Mutations in a minibinder against a gammaproteobacterial cytochrome c

The target was a cytochrome c from Gammaproteobacteria. Its site comprised helical segments and the loops between them, with polar, hydrophobic and positively charged side chains close together. The binder was a helical protein of 65 residues.

Target sequence: MTHSFFRTVIITLMLSPGAFAAEPAQTGNAHDARQAIVLDSEERAVVLTEMRIFLQSVQQVTEGISNDDMDRVATAARQSGRNAQGAMPASLPGKLPVAFKKLGFDTHAKFDALALDAEQLGDGGHALEQLGQLLNNCVTCHAAFRFEVSAGEHPDAAR

Starting binder sequence: MAELMKKLGEELYEEMKDKFPELTKGAFTFIFMDLADILADDPEPTSEEEAKERFESVRKYLEKQ

Here is the predicted structure of the unmutated complex.
């Protein structure tokens, strides 16, 4: 009948990675130098939801500027303003690096400033400059930080 | 500790809400929990006494604004 030949081959392949001499005790992701922020799966899901809402606000602001619809710009920007921070769980601040908190606060404040100036000035060029400065925060934060799920969480929840 | 920091932030909100009429209670509480840690340059206090001291620093900072 069928042999365990495929089992033996699979097991042999899985054992082959031990060919490294002097295995270092590595933690985290060695090819990703960003600072890991350890969250539980629900905390991470809430933060990722905020990240998707930020992207939506950026898209809607950009489209509003393009259409010279400054009321839509203001509404879209205010969606991600300082009051959006009320959706964050109270367990989160103690787990975030200070630099992350500073970038988050400044980003929400810049969305509110963009919304106010869109209402008061109605100037698409000015709104675009504010969006560019705001996006520097996005670039900085995404270059510096990554999320990891706490030990004992489901690995597939990380997607 | 998160529950204590939230309570202290909510107490600060009740004291200062007239100065920040556009902020909801939830947004105020979260923002100033973060500010407390930012002013201390440290992610989270390790004692109830330290938490209260951090919120006193927030109060003093806000009074100077």
């Amino acid at each position: 009948m069928t042999h365990s030949f495929f089992r033996t081959v699979i097991i042999t392949l899985m054992l082959s990675p031990g060919a490294f001499a002097a295995e270092p005790a590595q933690t985290g992701n060695a090819h990703d130098a960003r600072q890991a922020i350890v969250l539980d799966s629900e905390e991470r899901a809430v933060v990722l939801t905020e990240m998707r809402i930020f992207l939506q606000s950026v898209q809607q602001v950009t489209e509003g500027i393009s259409n010279d619809d400054m009321d839509r710009v203001a509404t879209a920007a205010r969606q991600s303003g300082r009051n959006a921070q009320g959706a964050m769980p109270a367990s989160l601040p103690g787990k975030l690096p200070v630099a992350f908190k500073k970038l988050g606060f400044d980003t929400h404040a810049k969305f509110d400033a963009l919304a106010l100036d869109a209402e008061q000035l109605g100037d698409g060029g000015h709104a675009l400059e504010q969006l560019g400065q705001l996006l520097n925060n996005c670039v900085t934060c995404h270059a510096a930080f990554r999320f990891e799920v706490s030990a004992g969480e489901h690995p597939d929840a990380a997607r | 500790m998160a529950e204590l920091m939230k309570k202290l932030g909510e107490e600060l909100y009740e004291e200062m809400k007239d100065k920040f009429p556009e902020l909801t209670k939830g947004a105020f509480t979260f923002i100033f929990m973060d500010l407390a840690d930012i002013l201390a340059d440290d992610p989270e206090p390790t004692s109830e006494e330290e938490a209260k001291e951090r919120f006193e620093s927030v109060r003093k900072y806000l009074e100077k604004q």

At the start, the binder's second helix supplied most of the interface, reaching from target R82 and N83 past M88, P93 and F105 to K101 and K102. The flanking loops and K6 of the binder's first helix made the other contacts. All structures and binding effects here were computed, and none was tested by experiment. Each round mutated the best design so far, called the parent, and was compared with it.

1. F30→Y was predicted to impair binding severely. In the binder's second helix, F30 had nestled among target Q85, M88, L92 and P93, whereas the tyrosine variant could not be placed reliably. Tyrosine adds only a hydroxyl, so this largely nonpolar patch may have lacked either the room or a hydrogen-bond partner for it.

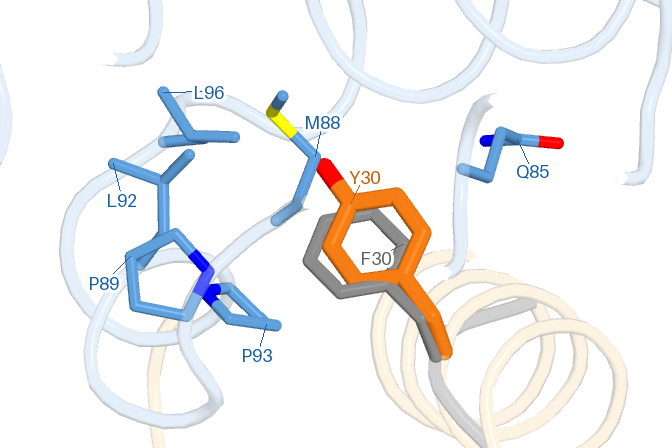
F30→Y overlaid on the parent's pose, with the old side chain gray, the new one orange, and target residues including Q85, M88, L92 and P93 blue. In every panel, a dashed line is a polar contact in that particular model; the description keeps to bonds found in a majority of the models.

2. D37→H came out behind in the prediction. Binder D37, on the second helix, had formed a salt bridge with target K101. Histidine rested against K101 and P93 without that bridge, and the binder's following loop lost both P43's backbone hydrogen bond to target K101 and E44's contact with target G94. The added packing apparently did not repay these losses.

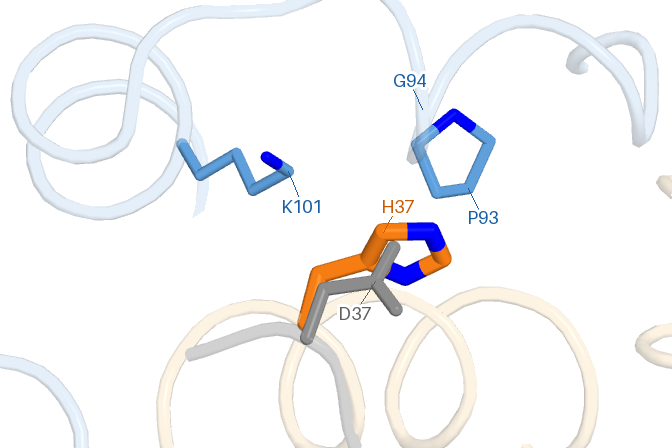
D37→H near target P93, G94 and K101, with the parent overlaid on the new pose.

3. With L23→R, predicted binding diminished sharply. Binder L23, in the loop before the second helix, had only grazed target R82 and N83. The variant had no dependable binding mode, possibly because its new positive charge was repelled by target R82.

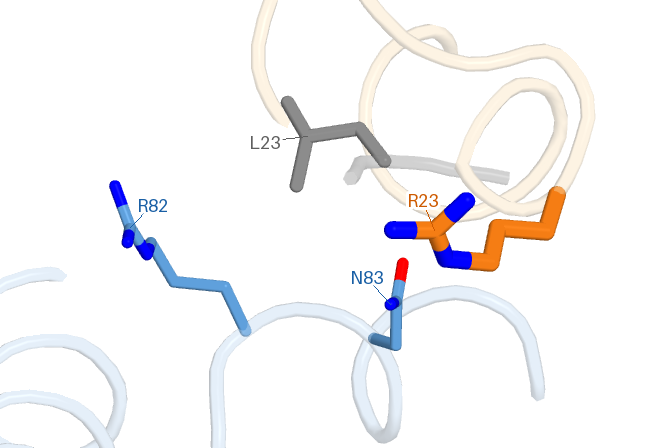
L23→R superimposed on the parent's pose beside target R82 and N83.

4. T46→S/K64→E was predicted to improve binding and became the parent. Neither binder position, 46 in a loop or 64 in the third helix, touched the target consistently before or after. Elsewhere, binder E22 gained a salt bridge with target R82, and binder L35 met target F105. Binder F30 and I31 lost contact with target L92 and Q85, respectively, and binder P43 lost its backbone hydrogen bond to target K101. Contacts at the mutated positions did not explain the gain, and neither mutation could be credited alone.

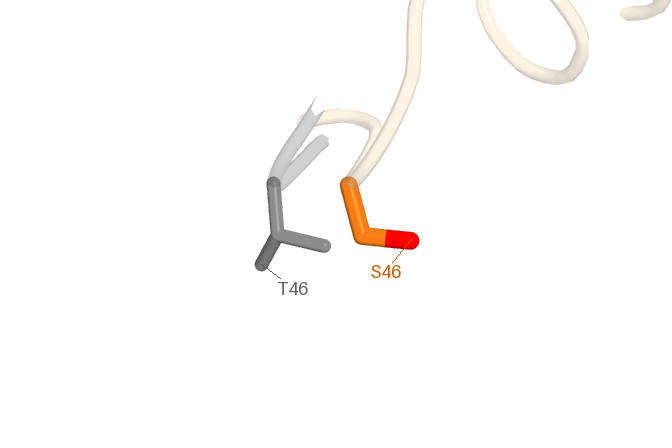
T46→S, with no target residue near enough to be drawn.

5. L35→F was predicted to destabilize the complex greatly. The second-helix leucine had leaned on target F105, and its replacement left the binder without a convincing placement. Aromatic rings can pack well together, but the larger, more rigid side chain probably did not fit here.

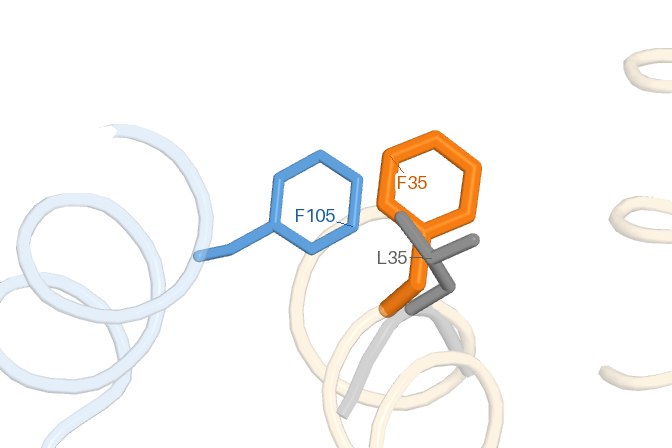
L35→F laid onto the parent's pose next to target F105.

6. I31→D fell far behind in the prediction. Binder I31, on the second helix, had lain against target R82 and F105, and no reliable complex emerged with aspartate. Although an acid might pair with arginine, removing hydrophobic bulk and putting a charge beside a phenyl ring likely cost more.

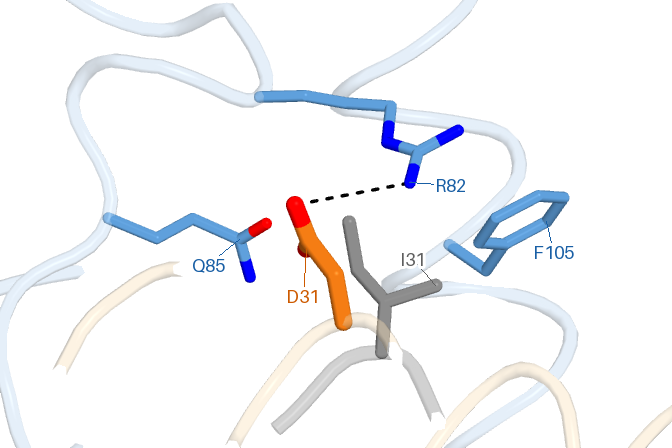
I31→D with target R82, Q85 and F105.

7. T24→R was predicted to diminish binding greatly. This binder loop position kept its backbone hydrogen bond to target N83, while arginine added packing on N83 and hydrogen bonds to the target backbone at N83 and Q85. Binder A27 also reached target Q85, and binder F28 reached target R82 and N83. However, binder E22 lost its salt bridge to target R82, and binder M33 and E44 parted from target A90 and G94. The long side chain may have gained local contacts by shifting the rest of the interface.

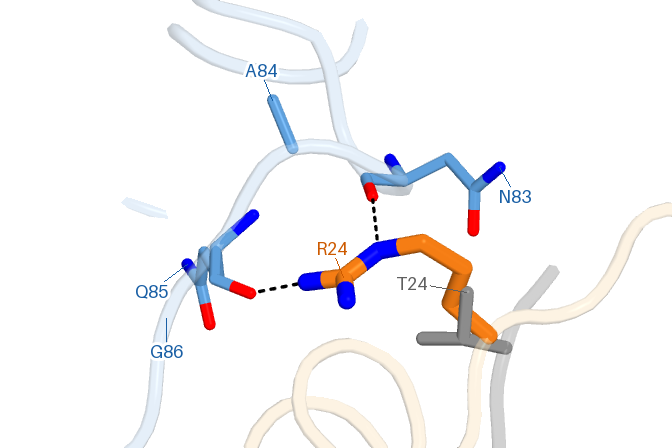
T24→R among target N83, A84, Q85 and G86.

8. For T24→S/F30→V, the prediction was a strongly destabilized complex. Binder T24 had made a backbone hydrogen bond to target N83, and binder F30 had covered target Q85, M88 and P93. The variant's position was uncertain. Valine plausibly left the ring's space underfilled, though serine may also have loosened the loop.

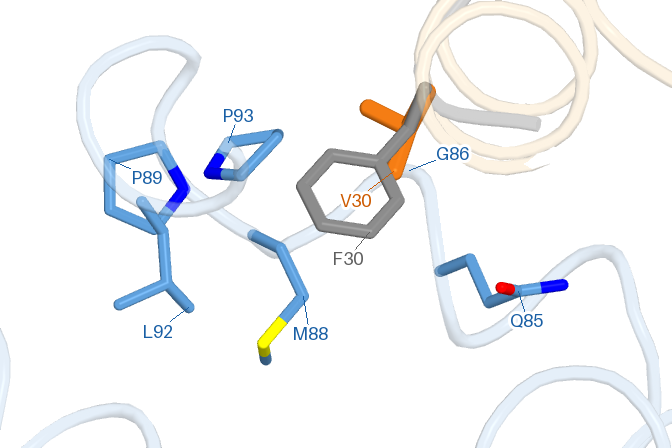
F30→V on the parent's pose, with target residues including Q85, M88 and P93.

9. M33→S/E44→R came out far behind in the prediction. Binder M33, on the second helix, had touched target A90 and P93, and binder loop residue E44 had touched target G94. No trustworthy arrangement remained. Lost nonpolar surface, a charge reversal facing a basic site, or both could have been responsible.

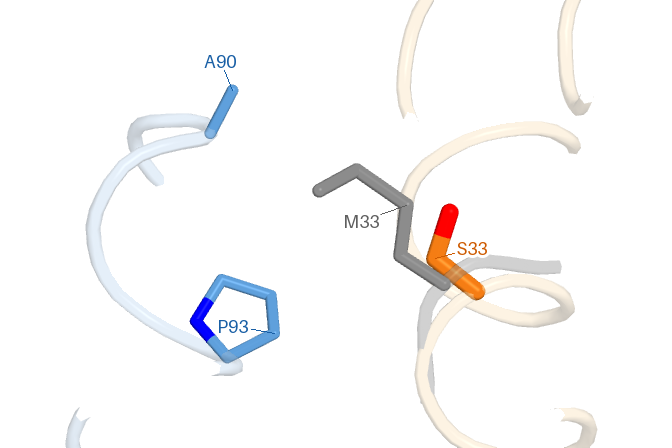
M33→S overlaid on the parent's pose near target A90 and P93.

10. E22→R/A27→N was predicted to impair binding heavily. Binder loop residue E22 had held target R82 by a salt bridge and N83 by a backbone hydrogen bond, whereas arginine merely brushed N83. On the second helix, position 27 traded packing against target N83 for a hydrogen bond to the backbone of target Q85. Binder L23 settled against target N83, but binder T24 lost its bond there and binder E44 left target G94. Charge reversal beside target R82 was a plausible cause, although its effect was not isolated.

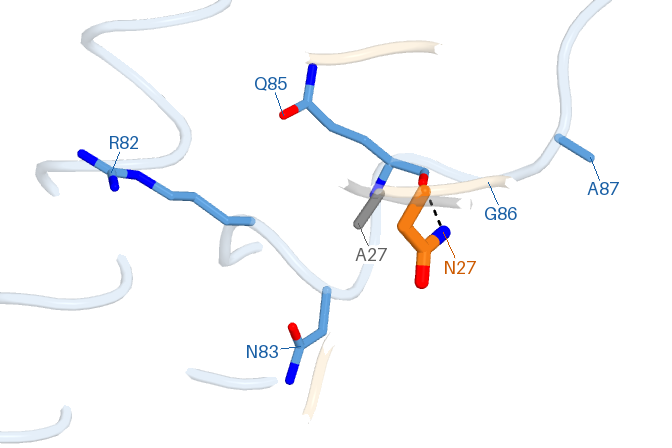
A27→N with target residues including R82, N83, Q85 and G86.

11. M33→L/D34→N greatly diminished predicted binding. These second-helix neighbors had contacted target A90 and P93 through methionine, and target K101 through aspartate. The variant found no well-defined placement. Leucine's branched shape may have fitted poorly, or asparagine may have given up attraction to lysine without adding useful packing.

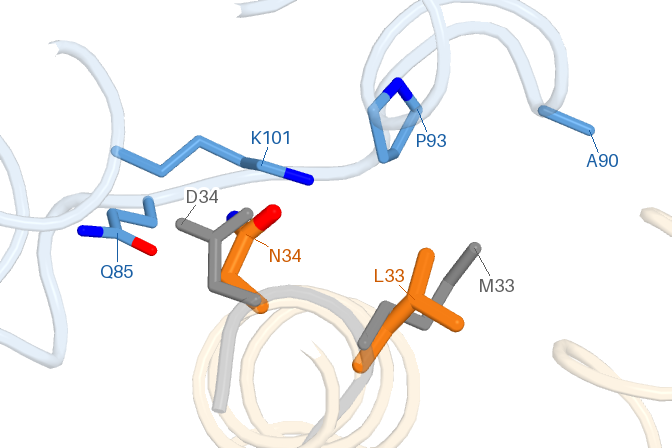
M33→L/D34→N with target Q85, A90, P93 and K101.

12. A2→E/G26→N was predicted to destabilize the complex severely. Binder A2, in the first helix, had only skimmed target A90, as binder G26, in the second, had skimmed target G86. The variant could not be positioned with confidence. Such faint contacts explained little, though either spot may have lacked room for a larger side chain.

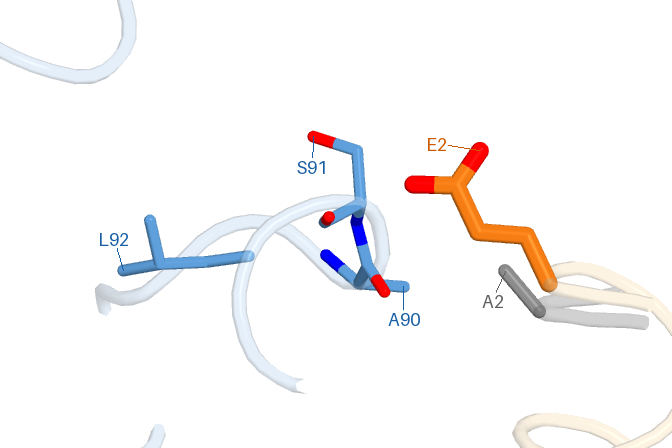
A2→E superimposed on the parent's pose by target A90, S91 and L92.

13. L35→I came out behind the parent in the prediction. Leucine's packing against target F105 dwindled to a marginal contact. Isoleucine is the same size but branches nearer the backbone, so this result, with round 5, suggested that shape mattered here as well as hydrophobicity.

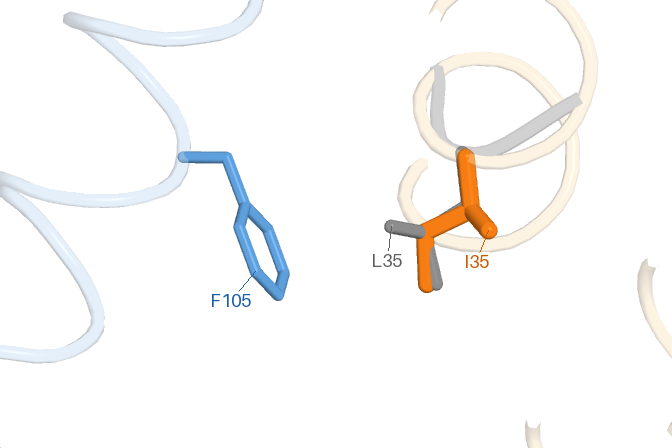
L35→I beside target F105.

14. E22→V/L35→P drastically impaired predicted binding. The parent had used E22 for polar bonds to target R82 and N83, and L35 to meet target F105. The variant had no credible bound arrangement. Valine removes the charge and proline tends to break a helix, so either could have contributed.

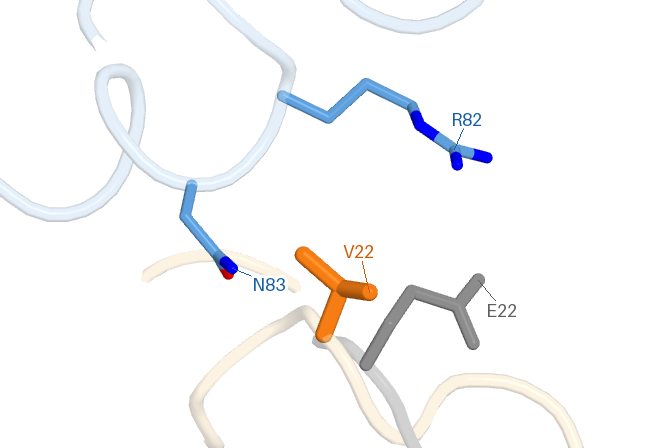
E22→V laid onto the parent's pose near target R82 and N83.

15. L23→V was predicted to diminish binding. Valine sat against target R82, where leucine had made only glancing contact with R82 and N83, but binder I31 lost its own contact with that arginine. The new loop contact may have displaced a more useful one from the helix.

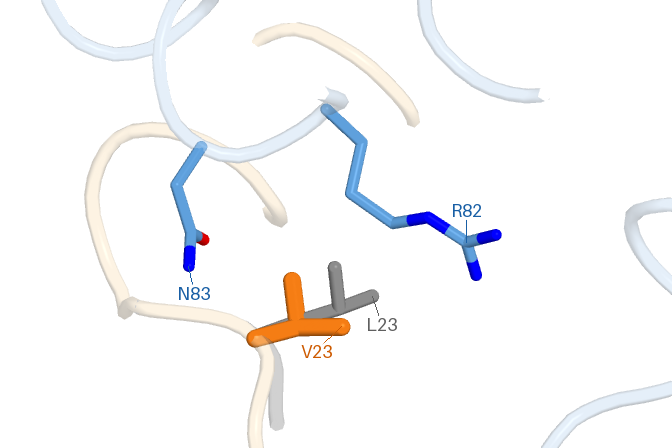
L23→V by target R82 and N83, with the parent overlaid on the new pose.

16. D37→N put the variant far behind in the prediction. Aspartate had packed against target K101 and paired with its charge, while the similarly sized, neutral asparagine yielded no reliable complex. Together with round 2, this pointed to a need for negative charge at binder position 37.

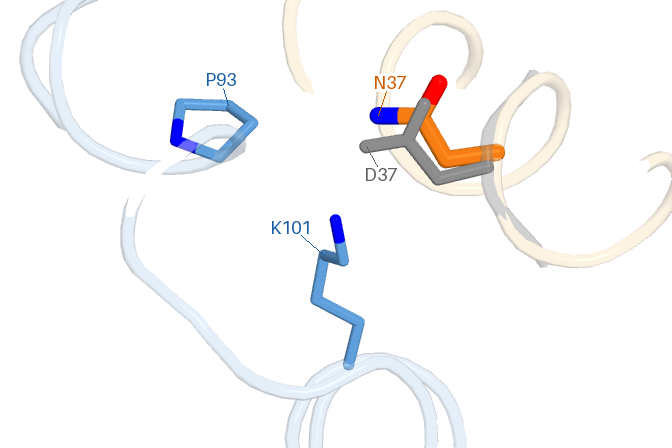
D37→N on the parent's pose with target P93 and K101.

17. D34→K was predicted to destabilize the complex strongly. Binder D34 had rested on target K101, and the lysine variant lacked a settled binding mode. Repulsion between the neighboring lysines was a likely explanation.

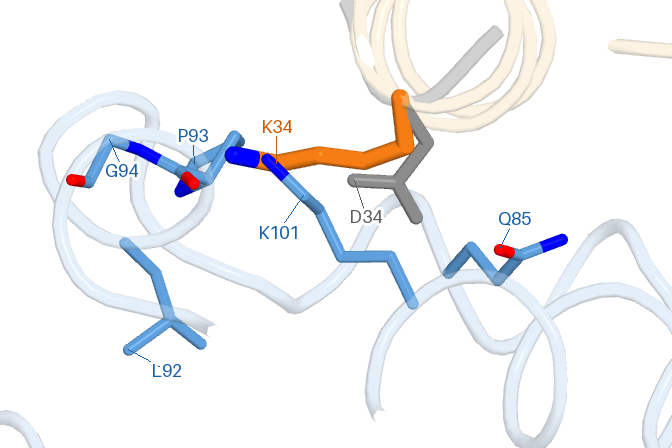
D34→K overlaid on the parent's pose, with target residues including Q85, P93 and K101.

18. D34→I was predicted to boost binding and was carried forward. Isoleucine kept the contact with target K101 and added one with target P93, while binder P43 regained its backbone hydrogen bond to target K101. Unlike binder D37, D34 had made no salt bridge. This position seemed better suited to a hydrophobic group, which could lie against the proline ring and the hydrocarbon stem of the lysine.

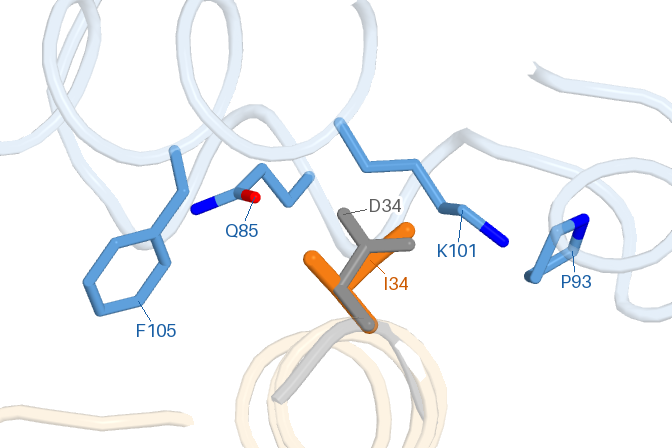
D34→I among target Q85, P93, K101 and F105.

19. E44→Q left predicted binding essentially unchanged, and the parent was retained. The binder loop's contact with target G94 faded to a light touch, suggesting that neither close packing nor negative charge was essential at this position.

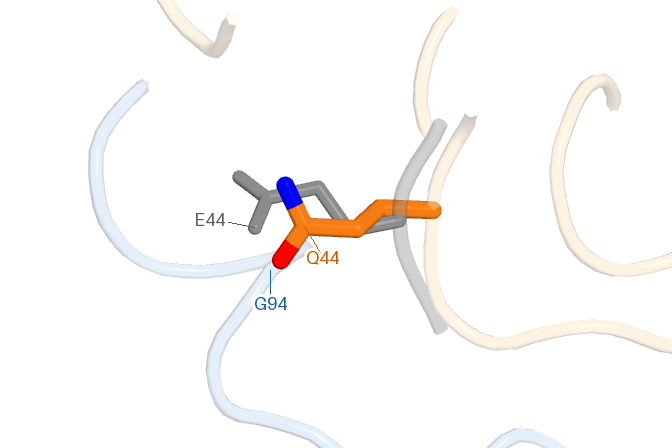
E44→Q next to target G94.

The best design overall came from round 18. It carried D34→I/T46→S/K64→E, came out ahead of the starting binder in the prediction, and had a confidently modeled interface.

Final binder sequence: MAELMKKLGEELYEEMKDKFPELTKGAFTFIFMILADILADDPEPSSEEEAKERFESVRKYLEEQ

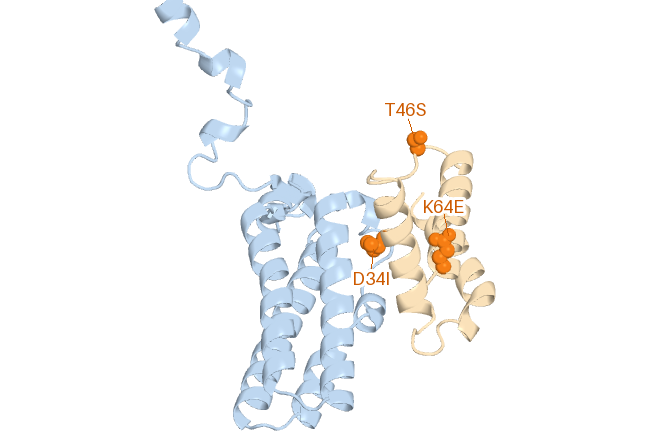
The whole final complex, with the target pale blue, the binder pale orange and the side chains changed by D34→I/T46→S/K64→E as orange spheres.

Against this target, the predictions favored a closely fitted hydrophobic face on the binder's second helix. Binder F30 supplied a nonpolar ring for target Q85, M88, L92 and P93, while binder I31, L35 and I38 gathered aliphatic side chains around target F105. Binder M33 covered target A90 and P93, and binder I34 spanned target P93 and K101. Polar anchors bordered this face: an acid at binder position 37 paired with target K101, and binder E22 and T24 made backbone hydrogen bonds to target N83, as binder P43 did to target K101. The salt bridge from binder E22 to target R82 was less certain, being absent from the final model.

The predictions disfavored positive residues at binder positions 23, 24 and 34, loss of the charge at 37, a hydroxyl on the ring at 30 and an acid at 31. Even hydrophobic substitutes for binder L23 and L35 fared worse, so the predictions favored keeping leucine at both.